# Reading a binder interface on a NIPSNAP protein

A tryptophan sits beside a tyrosine on the β-sheet of our target, a NIPSNAP domain-containing protein from Chloroflexota. Our starting point is a 66-residue minibinder modelled against this sheet. Every structure and binding outcome here comes from computational prediction, not measurement.

Target sequence: MPPPTGDLLAGQSADIYFPAPFNDNSISGDHGPFFELRTYTYATGQTPEVIDTWGAAIEKRKKLSPFIGAWYTELGGLNKWAHMWGYSSLEDRERVRKEAVAAGIWPPKGAPAPRTQESKLSNPFPFSPLR

Starting binder: SLSSGEYALLVDDDDDDDDDELSVVVRAPDGREVPLVFRVRGTATPLSKAPKGRRILIIIHFTFRQ

Co-folded model of the target and the binder:
Amino acid sequence: MPPPTGDLLAGQSADIYFPAPFNDNSISGDHGPFFELRTYTYATGQTPEVIDTWGAAIEKRKKLSPFIGAWYTELGGLNKWAHMWGYSSLEDRERVRKEAVAAGIWPPKGAPAPRTQESKLSNPFPFSPLR
Amino acid sequence: SLSSGEYALLVDDDDDDDDDELSVVVRAPDGREVPLVFRVRGTATPLSKAPKGRRILIIIHFTFRQ
């Protein structure tokens, strides 16, 4: 049955993000129940520097809370960066984030400042809902 | 008010087919279920094939009329 969605939708789109080289592409199991997805936009050409600066910092940061992954867009002038973290609670998120800053672990030293950023929290987040 | 949202999906790279369909169902403000269907193939991936074992992130954005 063809979907009659044109009259109901003002818009739809999808962004496709590729994994940063430091991702664990096999991550699975219990990392929630709270997940935070943060998305940034950058100036054209900044993504390699973002990848490099994050790669230098990620190993210390991921000891504080589960690092689900970071991803970037390559197509056109999208210049987007996304990253996802797991937390046991909203209180845990606040504690972890404050601890990381106080210890000088996060944000990554020298990372470019994003032009825009957004944060979304979800409980639960599906992992690989399509195989 | 305007009804809009996102889904974030983690999708393992598939080497069996160049033309995958991604479908999610979202609920419109009037209660109707509306399928969103995408083709996920070469247009969303660089011309070179993605390496096997990659896990990509797809963020689907939608807005309903009101």
């Amino acid at each position: 049955m063809p979907p009659p969605t044109g009259d109901l939708l003002a818009g739809q789109s999808a962004d496709i993000y590729f994994p940063a080289p430091f991702n664990d592409n096999s991550i699975s199991g219990d990392h929630g129940p709270f997940f935070e997805l943060r998305t940034y936009t950058y100036a054209t050409g900044q993504t390699p520097e973002v990848i490099d600066t994050w790669g230098a910092a990620i190993e210390k940061r991921k000891k504080l809370s589960p690092f689900i992954g970071a991803w970037y867009t390559e197509l056109g002038g999208l210049n987007k960066w996304a990253h996802m973290w797991g937390y046991s609670s909203l209180e845990d998120r606040e504690r972890v984030r404050k601890e990381a800053v106080a210890a000088g672990i996060w944000p990554p030293k020298g990372a470019p400042a994003p032009r825009t950023q957004e944060s979304k929290l979800s409980n639960p987040f599906p992992f690989s809902p399509l195989r | 008010s305007l009804s809009s949202g996102e889904y974030a999906l983690l999708v393992d790279d598939d080497d069996d087919d160049d033309d995958d369909e991604l479908s999610v169902v979202v609920r419109a403000p009037d209660g109707r279920e509306v399928p969103l269907v995408f083709r996920v193939r070469g247009t969303a991936t660089p011309l070179s094939k993605a390496p096997k074992g990659r896990r990509i992130l797809i963020i689907i954005h939608f807005t309903f009329r009101q």

The binder's fourth strand pairs backbone to backbone with the target from Tyr17 back to Ala10, while binder Leu57 rests against that aromatic pair, Trp71 and Tyr17. Each round makes substitutions in the working design, the best binder so far, and is compared with it.

## Round 1: V11L, R32E and P46A

Problem: How do V11L, R32E and P46A affect the thermodynamic favourability of binding?

Solution: It is predicted to go up. In the binder's helix, Ala46 meets target Phe18, where proline made no steady contact. Binder position 32 lets go of target Leu8, and position 11 has no steady partner either way. The pose shifts, also bringing binder Lys49 against Phe18. Alanine may suit the helix better, but no substitution can take sole credit. All three carry forward.

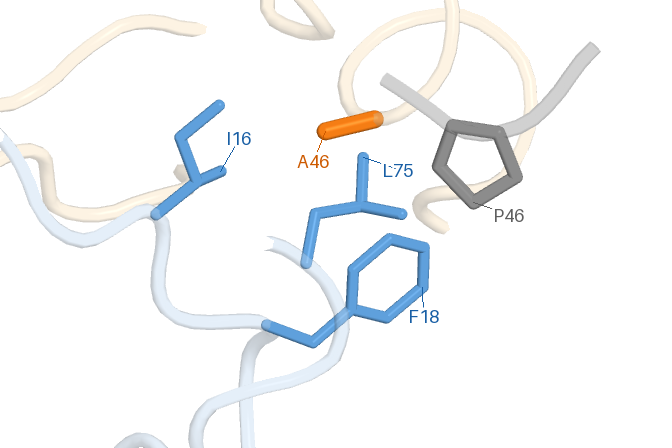
P46A near target Ile16, Phe18 and Leu75, with the old side chain gray, the new one orange and target residues blue. Here and below, any dashes link polar atoms that lie close in one sampled model; only those that persist from model to model count as bonds in the text.

## Round 2: G42E and R55N

Problem: If G42E and R55N were the only differences, would binding remain the same?

Solution: No, predicted binding falls sharply, with no reliable pose. Both lie in binder loops: Gly42 grazed target Ile16 and Leu75, and Arg55's backbone hydrogen-bonded to target Trp71. Glutamate may fit poorly beside those nonpolar residues, but either change could be responsible. Neither is kept.

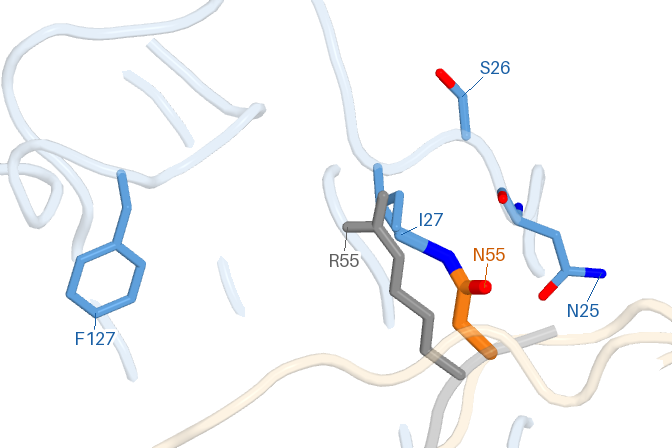
R55N with target Asn25, Ser26 and Ile27.

## Round 3: L9A and D12I

Problem: Is binding enhanced by L9A with D12I?

Solution: Yes, the prediction improves. On the binder's first strand, Ala9 reaches target Phe125, where leucine had no steady contact; position 12 has none before or after. Binder Leu11 takes over from Leu10 against target Trp71, and binder Tyr7 meets target Lys120 as binder Glu6 loses its salt bridge there. The smaller alanine may let the strand settle, though the effects are inseparable. Both carry forward.

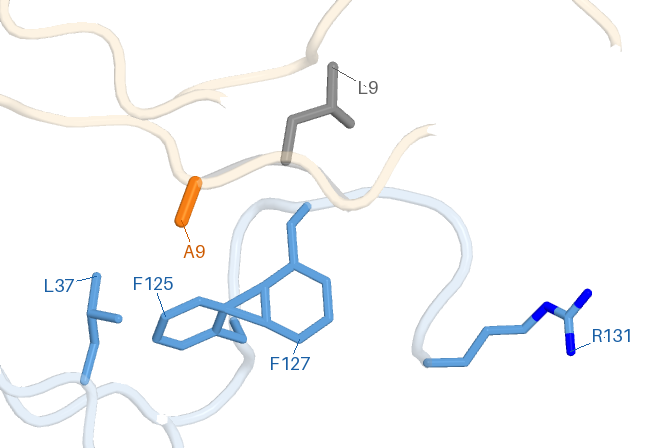
L9A with target Leu37, Phe125 and Phe127.

## Round 4: Y7H, A9S and I56E

Problem: Do Y7H, A9S and I56E reduce binding?

Solution: Yes, predicted binding drops steeply, and no dependable pose emerges. Binder Tyr7 lay against target Lys120 and Phe125, Ala9 against Phe125, and Ile56 skimmed the target around Tyr17 and Trp71. Together the substitutions make this face more polar, which probably suits those largely nonpolar contacts poorly. All are discarded.

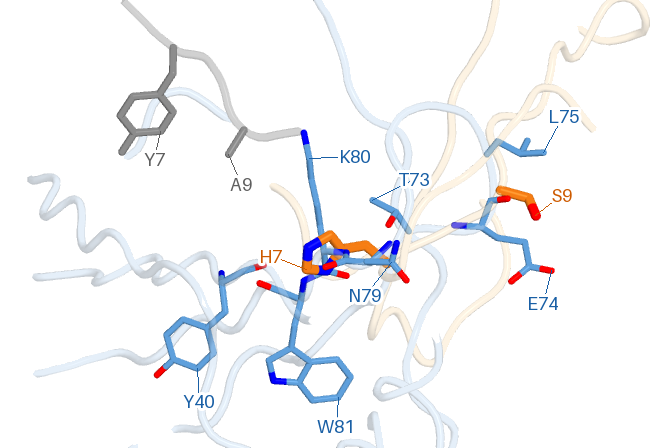
Y7H and A9S laid onto the earlier pose, with target residues including Tyr40, Leu75 and Trp81.

## Round 5: V37L and L57K

Problem: How would you evaluate the effect of V37L and L57K on affinity?

Solution: Predicted affinity decreases greatly, and the pose becomes uncertain. Binder Val37 hydrogen-bonded through its backbone to target Thr5. Leu57 paired with target Tyr17's backbone while covering Tyr17 and Trp71. Burying lysine's charge there is a plausible cost, although V37L may contribute. Neither stays.

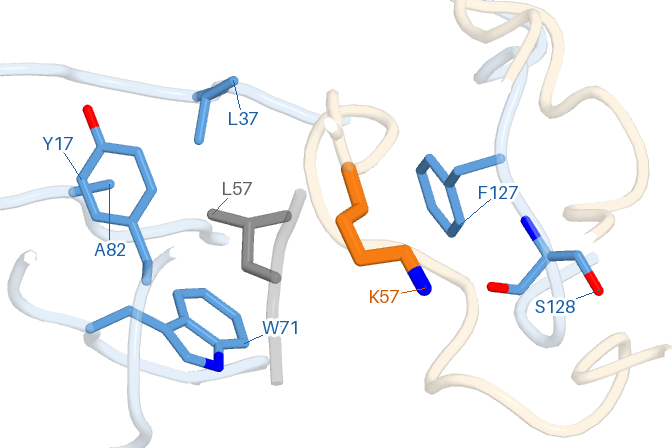
L57K laid onto the earlier pose, near target Tyr17, Leu37 and Trp71.

## Round 6: I59L

Problem: What does I59L do to the favourability of binding?

Solution: It is essentially unaffected in the prediction. Like isoleucine, binder Leu59 pairs with target Asp15's backbone and nestles against target Tyr17 and Leu37, though binder Ala9 loses target Phe125. Either hydrophobic isomer seems to fill this space. The working design keeps isoleucine.

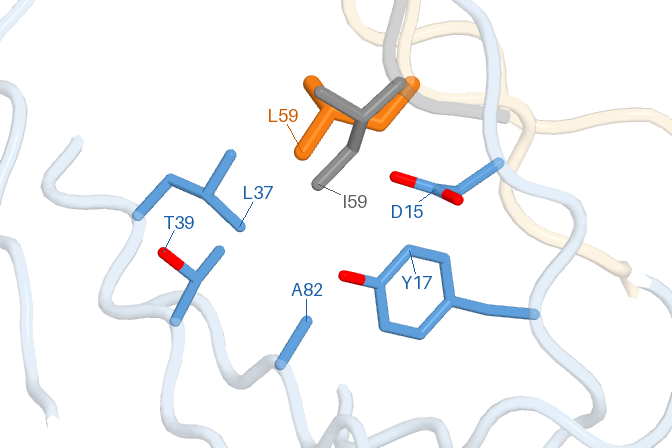
I59L with target Asp15, Tyr17 and Leu37.

## Round 7: A9V

Problem: With A9V as the only difference, would binding stay the same?

Solution: No, it is predicted to decrease greatly. Binder Val9 touches target Leu37 instead of Phe125, and distant contacts with target Pro2 and Asp7 disappear. Since leucine also missed Phe125, larger side chains may keep this strand from seating well. Alanine stays.

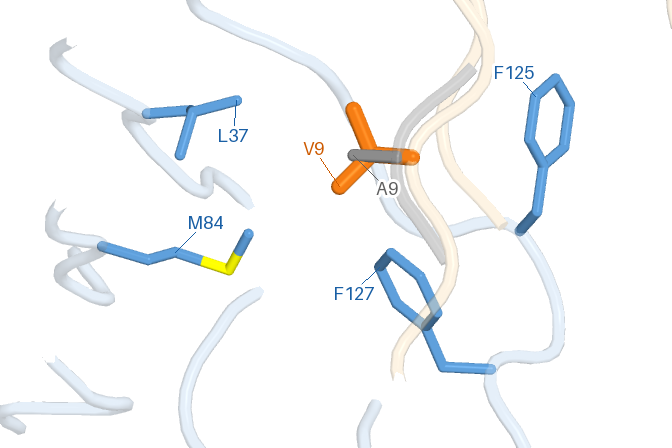
A9V with target Leu37, Met84 and Phe125.

## Round 8: F62Q

Problem: Does F62Q enhance binding?

Solution: No, modelled binding is much diminished. On the binder's pairing strand, Phe62 lay against target Leu9 and Gln12. Glutamine keeps Leu9 and hydrogen-bonds to Gln12, but the pose shifts, and binder Tyr7, Ala9 and Leu11 lose contacts. The hydrogen bond apparently cannot replace the ring's broad nonpolar surface. Phenylalanine stays.

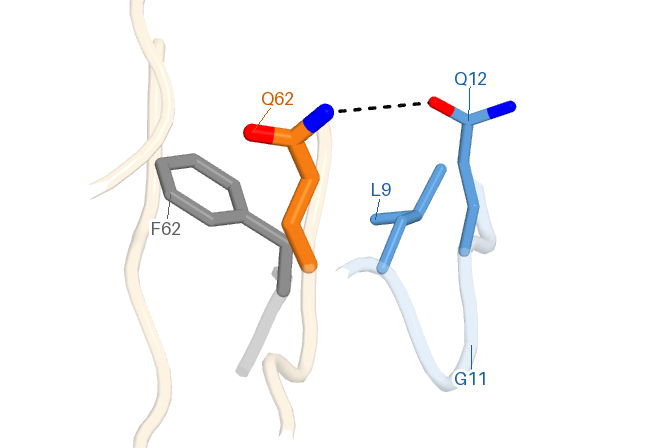
F62Q with target Leu9, Gly11 and Gln12.

## Round 9: L57E

Problem: Does L57E reduce binding?

Solution: Yes, the predicted loss is large, leaving no trustworthy pose. This time binder Leu57 changes alone. Glutamate would have to shed water to occupy its place against target Tyr17 and Trp71. With the lysine result, this suggests that neither charge suits the patch. Leucine stays.

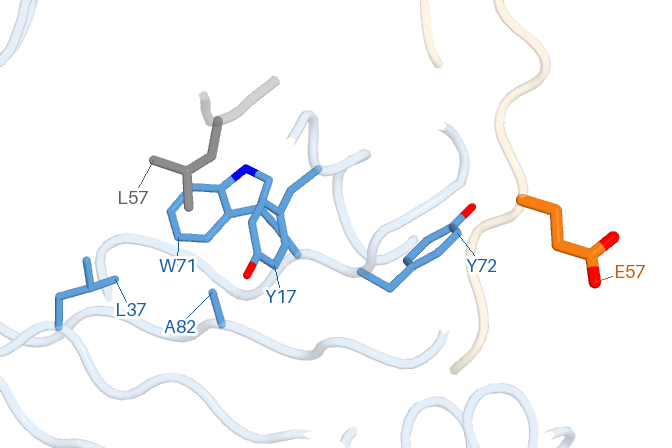
L57E laid onto the earlier pose, near target Tyr17, Leu37 and Trp71.

## Round 10: P51F

Problem: What effect does P51F have on affinity?

Solution: Predicted affinity decreases sharply. Binder Pro51, in a loop, rested on target Pro19; phenylalanine meets target Phe18 instead. Binder Ala9, Phe38 and Val40 each lose a contact. Proline's rigid ring may hold the loop in a shape that the bulkier residue disturbs. Proline stays.

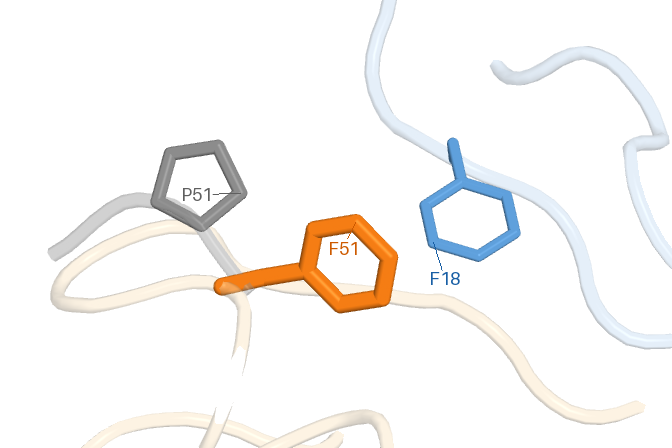
P51F beside target Phe18, with the old binder laid onto the new pose.

## Round 11: V24I and F64R

Problem: How do V24I and F64R affect the favourability of binding?

Solution: It goes far down in the prediction, which finds no convincing pose. Binder Val24 only brushed target Pro126, whereas Phe64 covered target Leu9. Placing a charge against that leucine is the likelier problem, but it is not tested alone. Both are dropped.

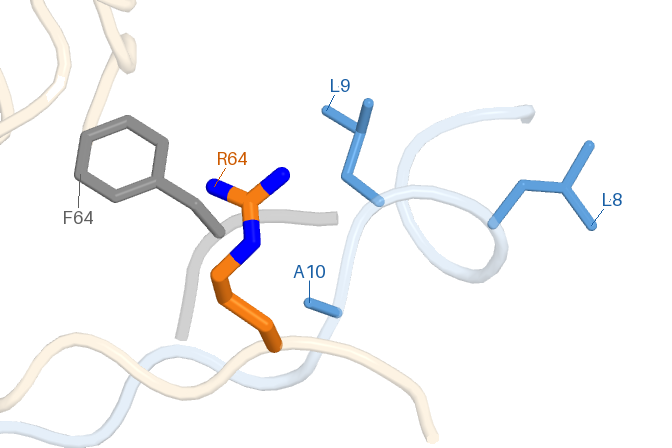
F64R with target Leu8, Leu9 and Ala10.

## Round 12: L57Q

Problem: If L57Q were the only difference, would binding remain the same?

Solution: No, it is predicted to fall steeply, again without a reliable pose. Glutamine is uncharged, so charge alone cannot explain the results at binder position 57. Target Tyr17 and Trp71 appear to need a hydrophobic partner. Leucine remains.

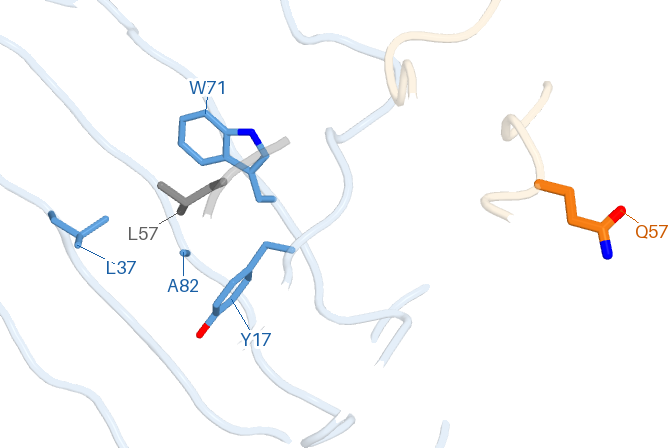
L57Q laid onto the earlier pose, near target Tyr17, Leu37 and Trp71.

## Round 13: A50D

Problem: Is binding enhanced by A50D?

Solution: No, predicted binding is greatly diminished, and the pose is unresolved. Binder Ala50, in the loop after the helix, lightly touched target Phe18 and Pro19. Aspartate brings extra bulk and charge to what may be a tight, nonpolar spot. Alanine stays.

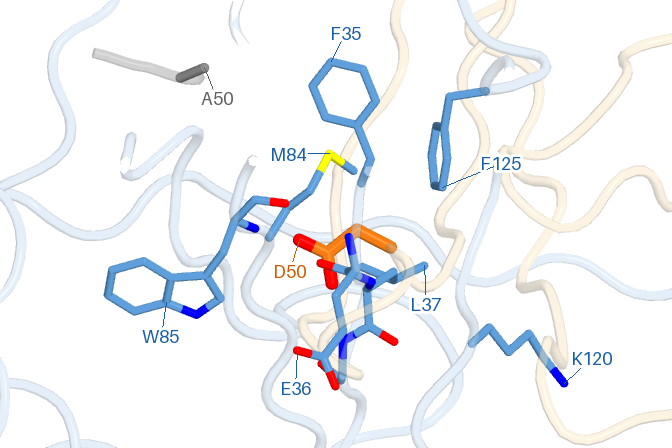
A50D laid onto the earlier pose, with target residues including Phe35, Leu37 and Phe125.

## Round 14: D17K

Problem: Does D17K reduce binding?

Solution: No, predicted binding increases. Neither residue at this binder loop position touches the target steadily, so contacts do not explain the gain. Lysine might ease repulsion within the binder's long acidic stretch. D17K carries forward.

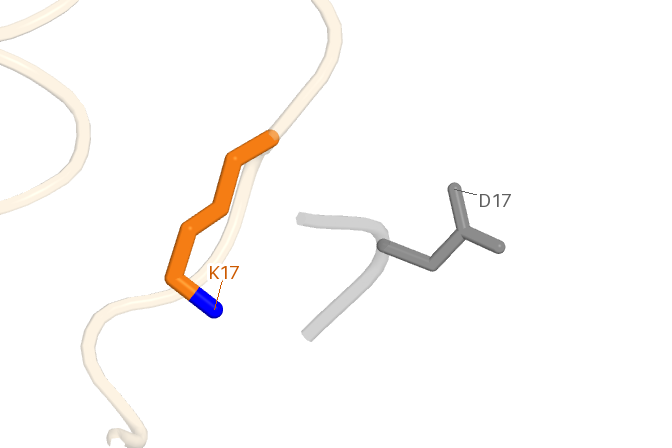
D17K with the old binder laid onto the new pose, and no target residue close enough to draw.

## Round 15: L10V, S48R and R55N

Problem: How would you assess the effect of L10V, S48R and R55N on affinity?

Solution: Computed affinity decreases greatly, with no credible pose. Binder Leu10 and Ser48 had no steady target contacts, while Arg55 hydrogen-bonded to target Ile27's backbone and to Trp71. Shortening Arg55 may cost the Ile27 bond, but the other changes could disturb the binder's fold. None is kept.

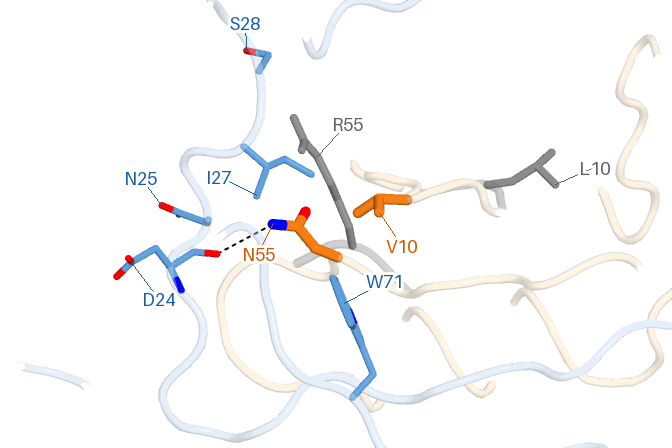
R55N and L10V with target Asn25, Ile27 and Trp71.

## Round 16: L36V and I59L

Problem: How is the favourability of binding affected by L36V and I59L?

Solution: It is predicted to stay about level. Binder Val36 only grazes target Leu9, which leucine contacted steadily, while Leu59 preserves isoleucine's contacts. Binder Val34 and Phe64 gain target Leu8, perhaps compensating. The working design is unchanged.

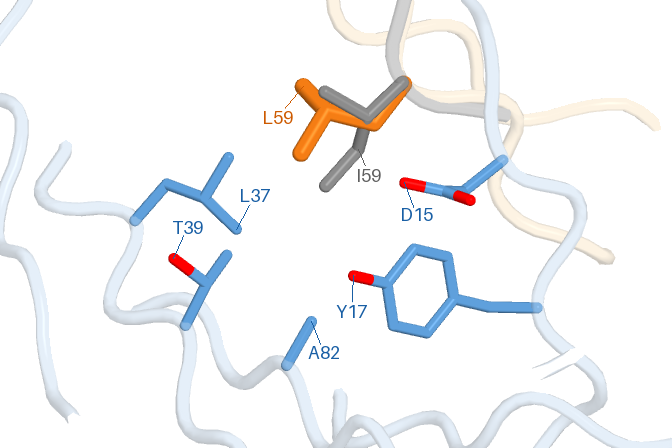
I59L with target Asp15, Tyr17 and Leu37.

## Round 17: A50V

Problem: With only A50V changed, would binding remain the same?

Solution: No, modelled binding decreases sharply. Binder Val50 adds target Pro19 to alanine's Phe18 contact, but binder residues 35, 37 and 38 lose contacts with target Pro2, Thr5 and Leu9. With the aspartate result, this suggests that even modest extra bulk disturbs the fit. Alanine remains.

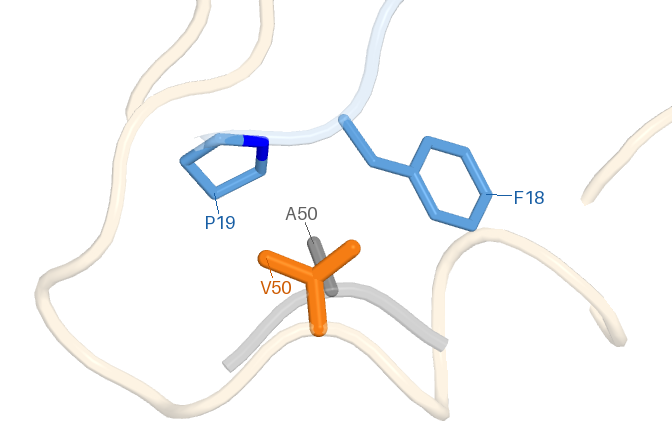
A50V with target Phe18 and Pro19.

## Round 18: R55N and I59L

Problem: Is binding enhanced by R55N with I59L?

Solution: No, predicted binding is diminished. Binder Asn55 keeps the backbone bond to target Trp71 and touches target Ser26, but loses the bond to Ile27. Leu59 keeps its contacts, while binder Leu11 leaves Trp71. Since I59L was neutral earlier, R55N is the likelier cause. Neither is kept.

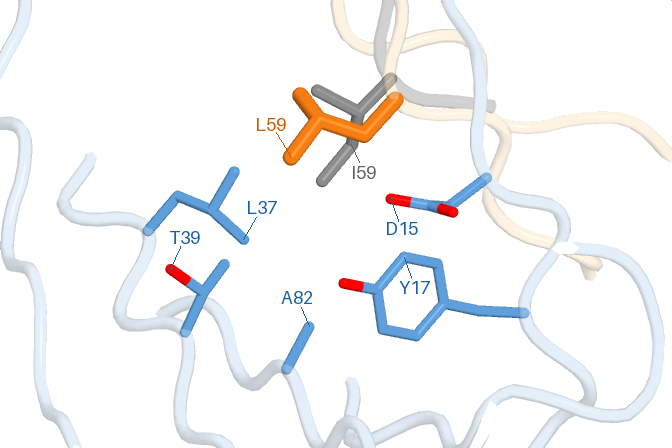
I59L with target Asp15, Tyr17 and Leu37.

## The resulting design

The best design comes from round 14 and carries L9A, V11L, D12I, D17K, R32E and P46A. It is predicted to bind far better than the start, with a confidently modelled interface.

Final binder: SLSSGEYAALLIDDDDKDDDELSVVVRAPDGEEVPLVFRVRGTATALSKAPKGRRILIIIHFTFRQ

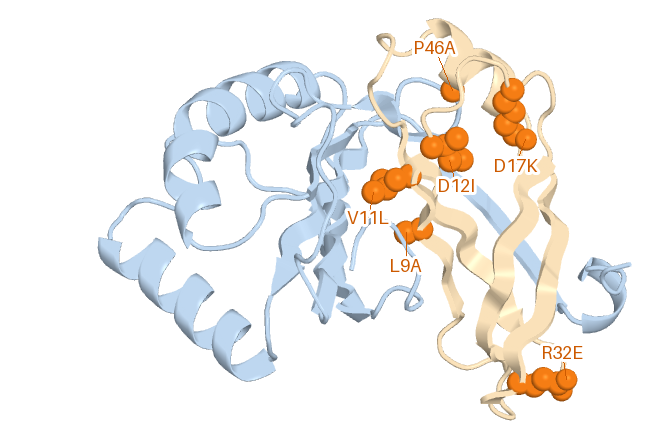
The final complex, with the target pale blue, the binder pale orange and side chains that differ from the start as orange spheres.

## What this target wants

The predictions favor a binder strand that pairs with the target's backbone through positions 57, 59, 61, 63 and 65. Its side chains should cover nonpolar patches: Leu57 against target Tyr17 and Trp71, isoleucine or leucine at 59 against target Tyr17 and Leu37, and phenylalanine at 62, and probably 64, against target Leu9.

Around that strand, they favor binder Leu11 by target Trp71, small Ala46 and Ala50 by target Phe18, alanine at 9, proline at 51 and probably the long Arg55 reaching target Ile27. They count against polar replacements at 57 and 62 and added bulk at 9, 50 and 51, even when the substitution makes a new contact.